# Substitutions in a nanobody against a RelE/ParE family toxin

The target is a type II toxin-antitoxin system RelE/ParE family toxin from Gammaproteobacteria.

Target sequence: MYNMPFSVHILTQVRKAISKMPQSLQEKIYFDLDDLETYGNELQEPKVRDLGNGLKELRTTAKEGIARSFFFFHIGKQIFVVHAIQKKTQKTPKQDLMLAKVRMKQLKDQLKP

Starting nanobody, numbered sequentially along the chain: EVQLLESGGGEVQPGGSLRLSCAASGFTLSSYRMSWYRQAPGKQREWVSTIRPDGTTRYAESVKGRFTISRDNAKNTLYLQMSSLRAEDTAVYYCAAANRYVLLFSLQHGEGASYWGQGTLVTVKP

Computed backbone of the complex, before any changes:
């Protein structure tokens, strides 16, 4: 039973995007990120979905709807949250997935020794 | 003016119990992540427990099952019920308030709190 938490890092533009969501959805996202810090890779479906190539999606449900937070694991028990969206009927997951992938690559390149 | 004022510290025998209080003024306690920390002589301050705005709680492994964090929103007061006390629990206990969006990892590392109390001493006799 591991009690070594992960460190969750949220990009500034992601915090800003979350801040535009309804307050109770914002709060629930941050509570789910606490769980991600505690449990790390032990969180599974339906809470966490694997999107391939290391990119993962955290699903948050609150009164006002559903949010999806895109993240990846990095060495040293680090987690980087690179994108977040509130699910909407007209929003295309493809564009958000592409943005998350681009940010993941950029950040991995910056984190190389 | 924001204030956090701890009380309830004192001397207790091993195996005993003690209840700490932290009265908050100048802000609504239930809107914050409220935490207890402790610092034993010559040691670094360590995180003990957090209660989140939704009422859910987290505990350091060293106190899990023995300590209970709680709050009374009508009195704007945070509590720490301590039981099965041990010599290693001897410390100055502090309450602290953090923005609801400060993550648990930061709190566990003593970071992110906006307001701190002055502390109350708990001594568990050898």
């Amino acid at each position: 039973m591991y009690n070594m938490p992960f460190s969750v890092h949220i990009l500034t533009q992601v915090r800003k995007a979350i801040s535009k969501m309804p307050q109770s959805l914002q709060e629930k996202i941050y509570f789910d990120l606490d769980d991600l810090e505690t449990y790390g890779n032990e969180l599974q479906e339906p809470k966490v979905r694997d999107l391939g190539n290391g990119l993962k999606e955290l699903r948050t449900t609150a009164k006002e709807g559903i949010a999806r937070s895109f993240f990846f694991f990095h060495i040293g028990k680090q987690i980087f949250v690179v994108h977040a969206i509130q699910k909407k009927t007209q929003k295309t997951p493809k564009q958000d997935l592409m943005l998350a992938k681009v940010r993941m690559k950029q950040l991995k390149d910056q984190l190389k020794p | 003016e924001v204030q956090l004022l701890e009380s309830g510290g004192g001397e207790v025998q091993p195996g005993g119990s003690l209840r700490l209080s932290c009265a908050a003024s100048g802000f609504t306690l239930s809107s914050y992540r409220m935490s207890w920390y402790r610092q034993a002589p010559g040691k670094q301050r360590e995180w003990v427990s957090t209660i989140r705005p939704d009422g859910t709680t987290r505990y350091a492994e060293s106190v899990k099952g023995r300590f209970t964090i709680s709050r009374d929103n009508a009195k704007n007061t945070l509590y720490l019920q301590m039981s099965s006390l041990r010599a290693e629990d001897t410390a100055v206990y502090y309450c602290a308030a953090a923005n609801r969006y400060v993550l648990l990892f930061s709190l566990q590392h003593g970071e992110g709190a906006s307001y701190w109390g002055q502390g109350t001493l708990v001594t568990v006799k050898p």

All structures and changes in binding described here are predictions, and none has been measured.

## Trial 1

Q: With the starting nanobody as the reference, what does R58L in CDR2 do?

A: The variant is predicted to bind worse. Binder Arg58 forms a salt bridge with Asp35 on a target helix, whereas the leucine variant cannot be placed reliably. The likely cost is the lost charge pair.

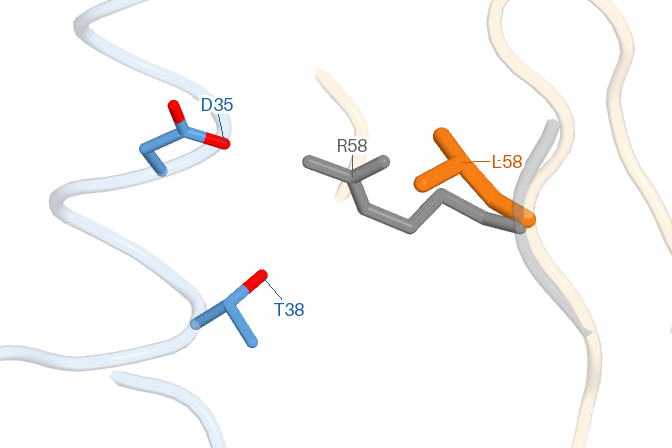
R58L laid onto the reference pose near target Asp35 and Thr38, with the old side chain gray, the new one orange and target residues blue. The close-ups each come from a single predicted structure, whose polar contacts are dashed; some don't hold up in repeat predictions, and the text doesn't count them.

## Trial 2

Q: How does R100F, which puts an aromatic ring in CDR3, fare?

A: It gives a poorer predicted binder. Binder Arg100 lies against target Glu27 and forms a salt bridge with it. With phenylalanine, no dependable binding geometry emerges, so this side chain apparently offers too little in exchange.

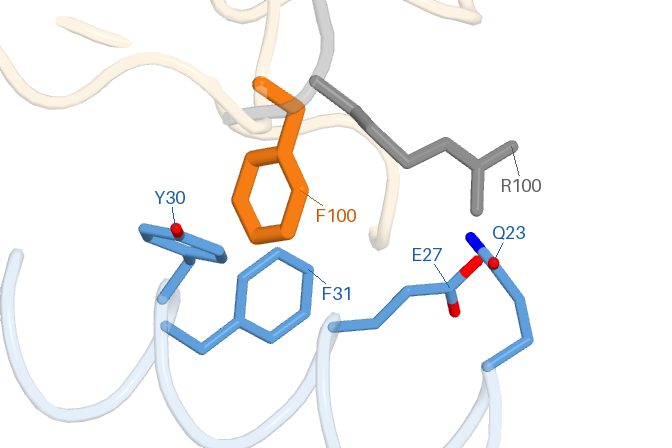
R100F with target Gln23, Glu27, Tyr30 and Phe31.

## Trial 3

Q: What follows from L103P, further along CDR3?

A: The substitution is predicted to be deleterious. Binder Leu103 touches Val8 on a target strand and the helical residues Tyr30 and Glu37. The proline complex is uncertain, but a shorter side chain and a constrained backbone could both spoil that fit.

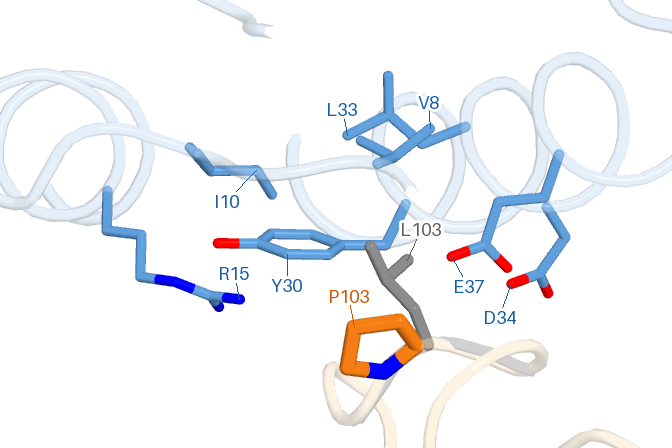
L103P laid onto the reference pose among target Val8, Tyr30, Leu33 and Glu37.

## Trial 4

Q: What happens when L104E brings a negative charge into CDR3?

A: Predicted binding is worse. Binder Leu104 rests against target Asp34, and its backbone hydrogen-bonds to target Asp34 and Glu37. The variant has no trustworthy placement, plausibly because those two acids repel a third.

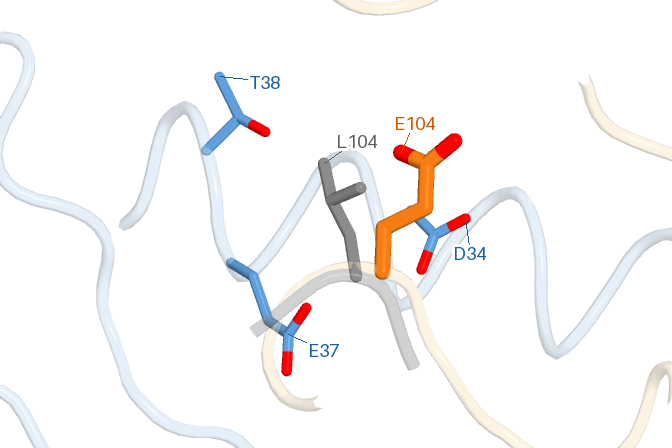
L104E overlaid on the reference pose beside target Asp34, Glu37 and Thr38.

## Trial 5

Q: And L104D, with the shorter acid?

A: This too is predicted to bind worse than the reference. Whether the backbone bonds to target Asp34 and Glu37 survive is unclear, as the complex is poorly defined. Two acids of different length share the outcome, which points toward charge as the problem.

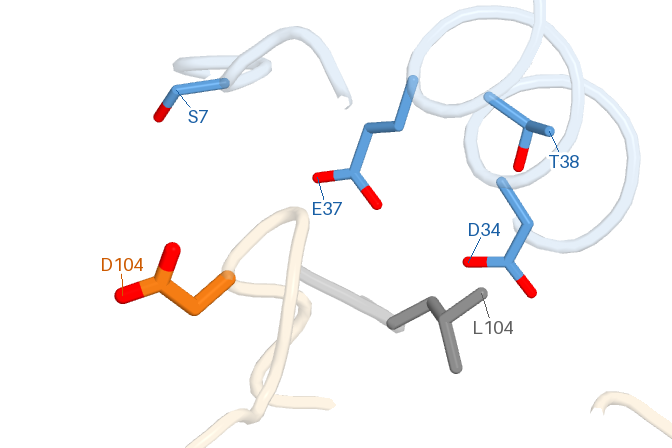
L104D overlaid on the reference pose beside target Ser7, Asp34, Glu37 and Thr38.

## Trial 6

Q: F105H exchanges one ring for another in CDR3. What is the effect?

A: The variant is a better predicted binder and becomes the reference. Binder Phe105 contacts target Pro5, Phe6, Ser7 and Glu37, with a backbone hydrogen bond to Glu37. Histidine keeps all of this except the Phe6 contact.

The contacts alone do not explain the gain. A smaller, polar ring may be more at home beside a serine and a glutamate.

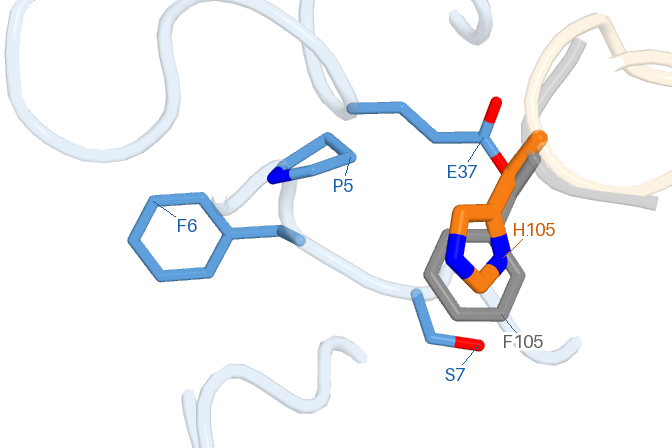
F105H with target Pro5, Phe6, Ser7 and Glu37.

## Trial 7

Q: How does a flexible side chain, H105M, compare with the histidine?

A: It is predicted to bind worse. Methionine retains target Pro5 and Glu37, including the backbone bond, but loses Ser7. Elsewhere, binder Arg52 loses its hydrogen bond to the backbone of target Phe31. A compact polar ring may seat the loop better, though neither lost contact is shown to be the cause.

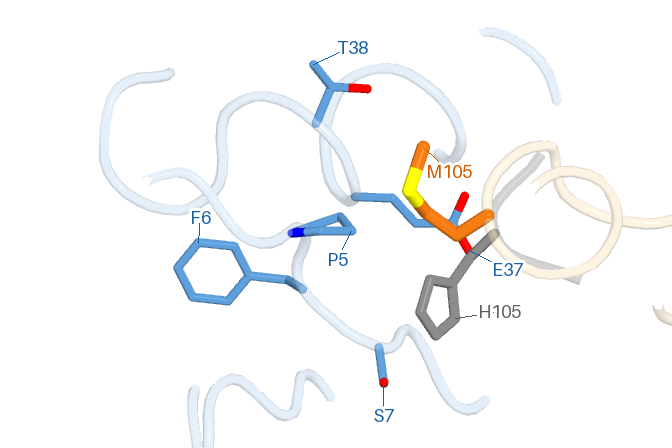
H105M with target Pro5, Phe6, Ser7, Glu37 and Thr38.

## Trial 8

Q: What about H105D at the same position?

A: Aspartate is predicted to be strongly deleterious. Binder His105 sits against target Pro5, Ser7 and Glu37, while the variant finds no convincing arrangement. Removing the ring and placing a negative charge near target Glu37 probably both contribute.

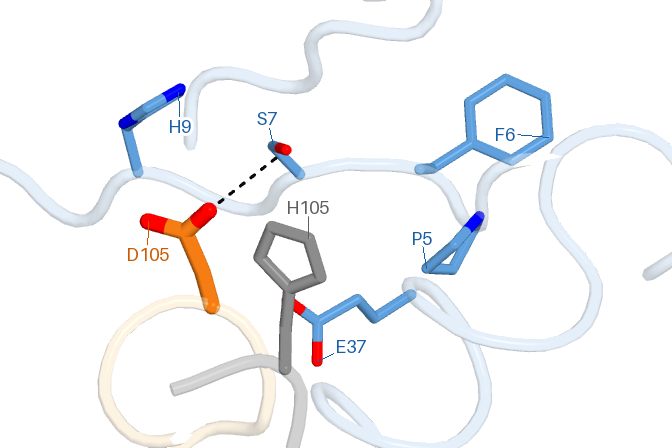
H105D with target Pro5, Phe6, Ser7, His9 and Glu37.

## Trial 9

Q: L103W enlarges a hydrophobic side chain in CDR3. How does the design respond?

A: It becomes a far poorer predicted binder. Leucine fits among target Val8, Tyr30 and Glu37, and tryptophan's double ring may be too large for that space. The variant's structure is too uncertain to confirm a clash.

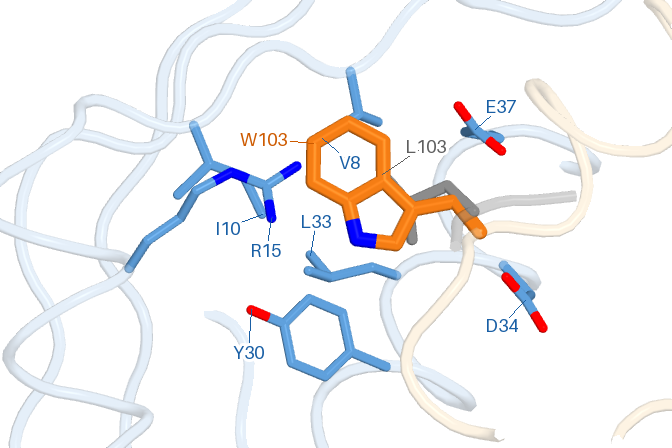
L103W among target Val8, Ile10, Tyr30, Leu33 and Glu37.

## Trial 10

Q: Turning to CDR1, what does R33Y do?

A: The variant is predicted to bind much worse. Binder Arg33 leans on target Phe31 and forms a salt bridge with target Asp34. Tyrosine could in principle meet the ring but cannot supply the charge, which may be why no reliable complex results.

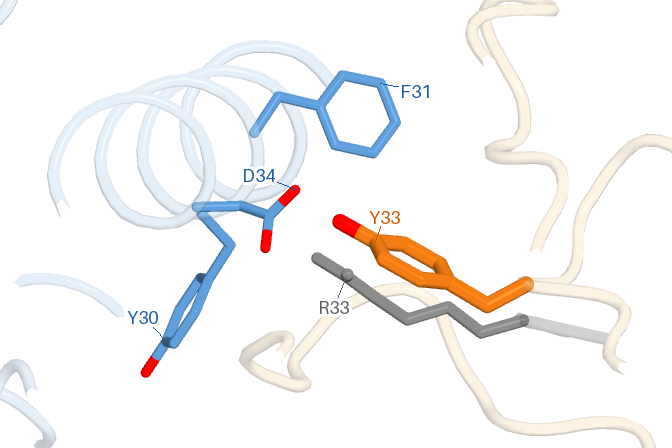
R33Y with target Tyr30, Phe31 and Asp34.

## Trial 11

Q: R52M in CDR2 keeps a long side chain and removes its charge. What is the outcome?

A: Predicted binding is far worse. Binder Arg52 lies against target Phe31, hydrogen-bonds to its backbone and pairs with target Asp34. Methionine can mimic only the nonpolar part of arginine, so the polar interactions seem to matter, although the variant's own contacts are unresolved.

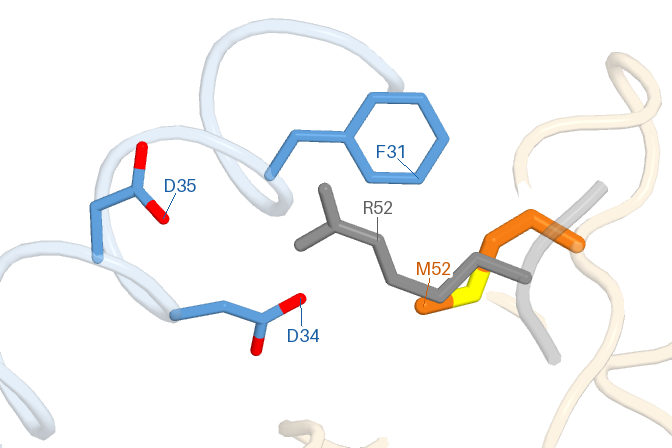
R52M with target Phe31, Asp34 and Asp35.

## Trial 12

Q: Back in CDR1, how does R33P fare?

A: It is predicted to be highly deleterious, and the nanobody has no well-defined position on the target. Like tyrosine, proline cannot form the salt bridge to target Asp34. It may also forfeit the contact with target Phe31 and distort the binder's backbone.

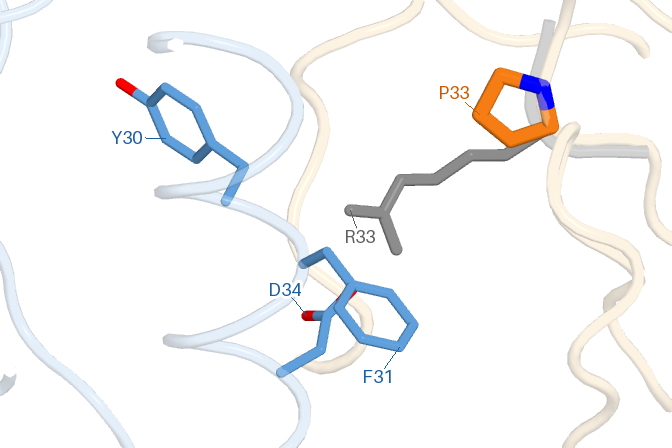
R33P with target Tyr30, Phe31 and Asp34.

## Trial 13

Q: What comes of H105Y, another ring at this CDR3 position?

A: The result is a much poorer predicted binder. Histidine's fit against target Pro5, Ser7 and Glu37 gives way to an uncertain complex. Since histidine also outperforms phenylalanine, aromatic character alone seems insufficient, and tyrosine may simply be too long.

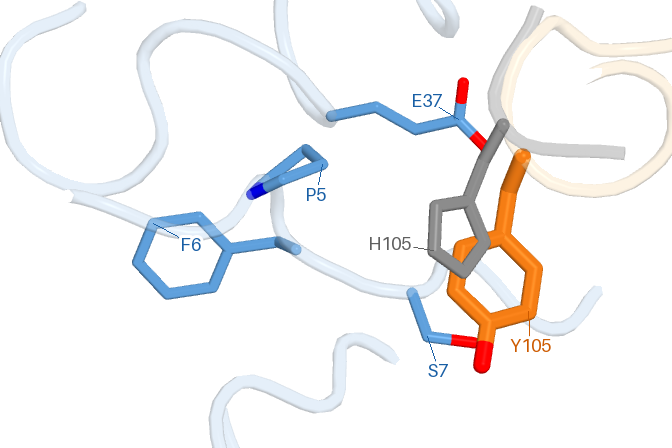
H105Y with target Pro5, Phe6, Ser7 and Glu37.

## Trial 14

Q: D54E lengthens a CDR2 side chain by one methylene group. What does that do?

A: The variant is predicted to bind far worse. Binder Asp54 touches target Phe31, and no credible placement is found with glutamate. That contact does not explain so large an effect, but with the charge unchanged, a need for a short side chain is possible.

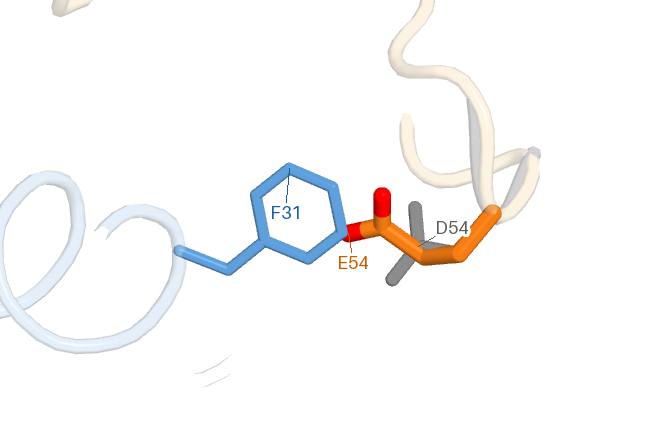
D54E laid onto the reference pose next to target Phe31.

## Trial 15

Q: How does L103Y in CDR3 compare with the reference?

A: It is predicted to be strongly deleterious. Leucine's contacts with target Val8, Tyr30 and Glu37 have no dependable counterpart in the variant. Together with proline and tryptophan, tyrosine suggests that this site prefers a medium-sized aliphatic side chain on an unconstrained backbone.

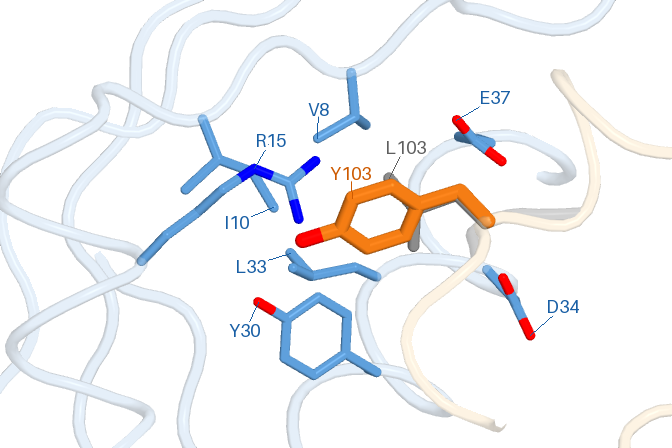
L103Y laid onto the reference pose among target Val8, Tyr30, Leu33 and Glu37.

## Trial 16

Q: What if D54R reverses a charge in CDR2?

A: This makes a far poorer predicted binder. Aspartate lies against target Phe31, but where arginine would sit is unclear. Both longer replacements lose despite their opposite charges, so size or local loop geometry is the likelier common cause.

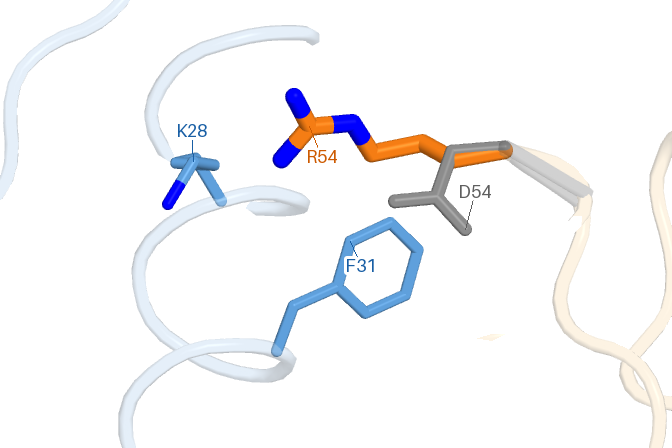
D54R overlaid on the reference pose near target Lys28 and Phe31.

## Trial 17

Q: Y101M trades a CDR3 ring for a flexible chain. What results?

A: The variant is predicted to bind worse. Binder Tyr101 contacts target Gln26, Glu27 and Tyr30, and methionine keeps only Gln26 and Tyr30. Binder His105 also loses touch with target Pro5. The broad ring may cover the helix better and help position the rest of the loop.

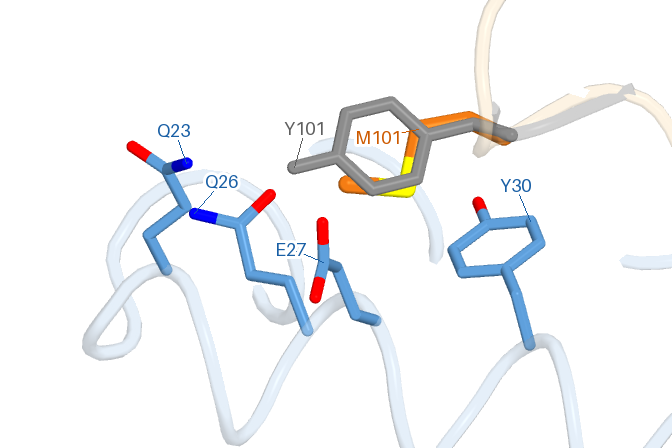
Y101M with target Gln23, Gln26, Glu27 and Tyr30.

## Trial 18

Q: What is the effect of L104I, which moves a side-chain branch point in CDR3?

A: It is predicted to be neutral, and the reference keeps leucine. Isoleucine preserves the packing and backbone bond with target Asp34 and adds a backbone bond to target Glu37, which the current reference lacks. Binder Leu103 gains contact with target Leu33.

Meanwhile, target Phe31 loses its contact with binder Pro53 and its backbone hydrogen bond from binder Arg52. The gains and losses may roughly cancel.

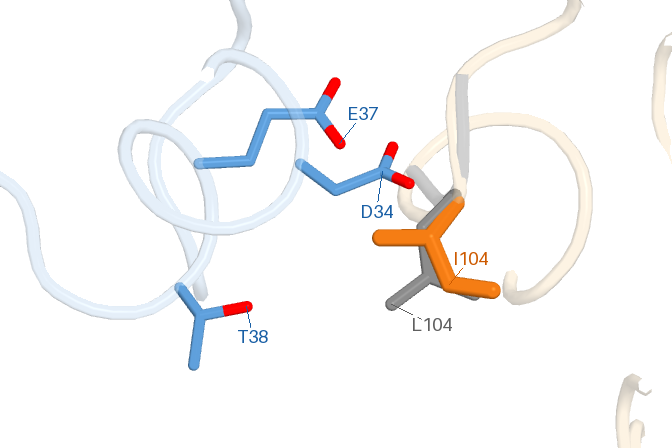
L104I with target Asp34, Glu37 and Thr38.

## Trial 19

Q: What does R100Y in CDR3 do?

A: The variant is predicted to bind far better and becomes the reference. Binder Tyr100 gives up arginine's salt bridge to target Glu27, but lies across target Gln23, Gln26, Glu27 and Tyr30 and hydrogen-bonds to Gln26. Binder Tyr101 loses contact with target Gln26 and gains a backbone hydrogen bond to target Arg15, while binder Leu103 reaches target Leu33.

Phenylalanine at position 100 is predicted to be deleterious, which suggests that tyrosine's hydroxyl matters as well as its ring. That comparison is imperfect, because R100F is made alongside binder Phe105 and R100Y alongside His105.

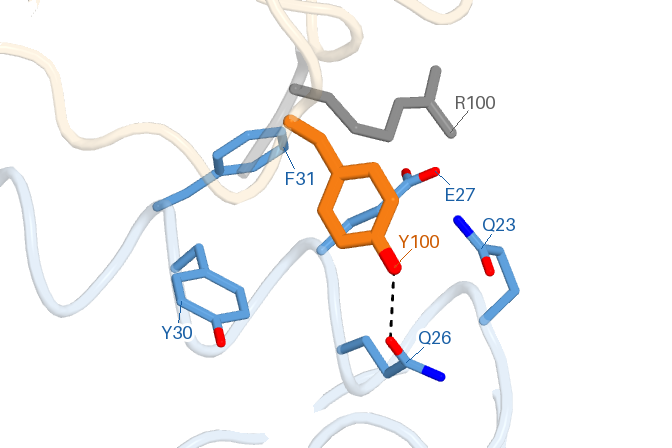
R100Y with target Gln23, Gln26, Glu27, Tyr30 and Phe31.

## What this target wants from a binder

The best design carries F105H and R100Y. It is predicted to bind far better than the start, and its interface is modelled with moderate confidence.

Final sequence: EVQLLESGGGEVQPGGSLRLSCAASGFTLSSYRMSWYRQAPGKQREWVSTIRPDGTTRYAESVKGRFTISRDNAKNTLYLQMSSLRAEDTAVYYCAAANYYVLLHSLQHGEGASYWGQGTLVTVKP

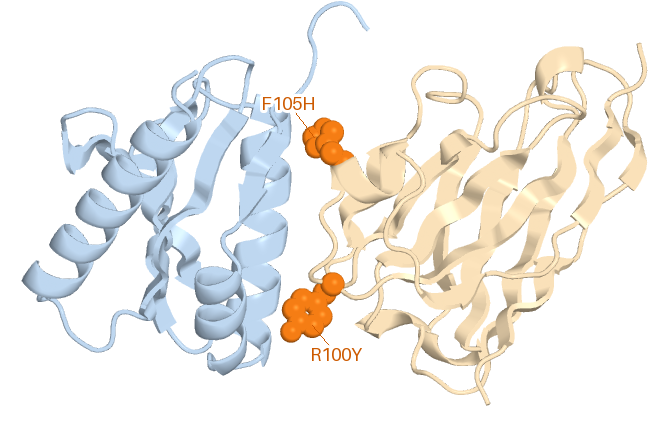
The whole final complex, with the target pale blue, the binder pale orange and the side chains from R100Y and F105H as orange spheres.

In CDR1 and CDR2, the predictions favor positive charge facing the target's acidic helix: binder Arg33 and Arg52 pair with target Asp34, and binder Arg58 with target Asp35. Binder Arg33, Arg52, Pro53 and Asp54 gather around target Phe31, with the short aspartate preferred over either longer replacement.

In CDR3, they favor tyrosines at binder positions 100 and 101 against target Tyr30, with Tyr100 combining broad packing and a hydrogen bond. Position 103 suits leucine, which fits between the target's strand and helix. Position 104 accepts leucine or isoleucine while its backbone bonds to the helix, and position 105 does best with histidine's compact polar ring beside target Pro5 and Glu37.

The predictions argue against removing the arginines at binder positions 33, 52 and 58, or placing acids at 104 and 105 near the target's own acids. They also disfavor proline or large rings at 103, longer side chains at 54, phenylalanine at 100, methionine at 101, and methionine or tyrosine at 105.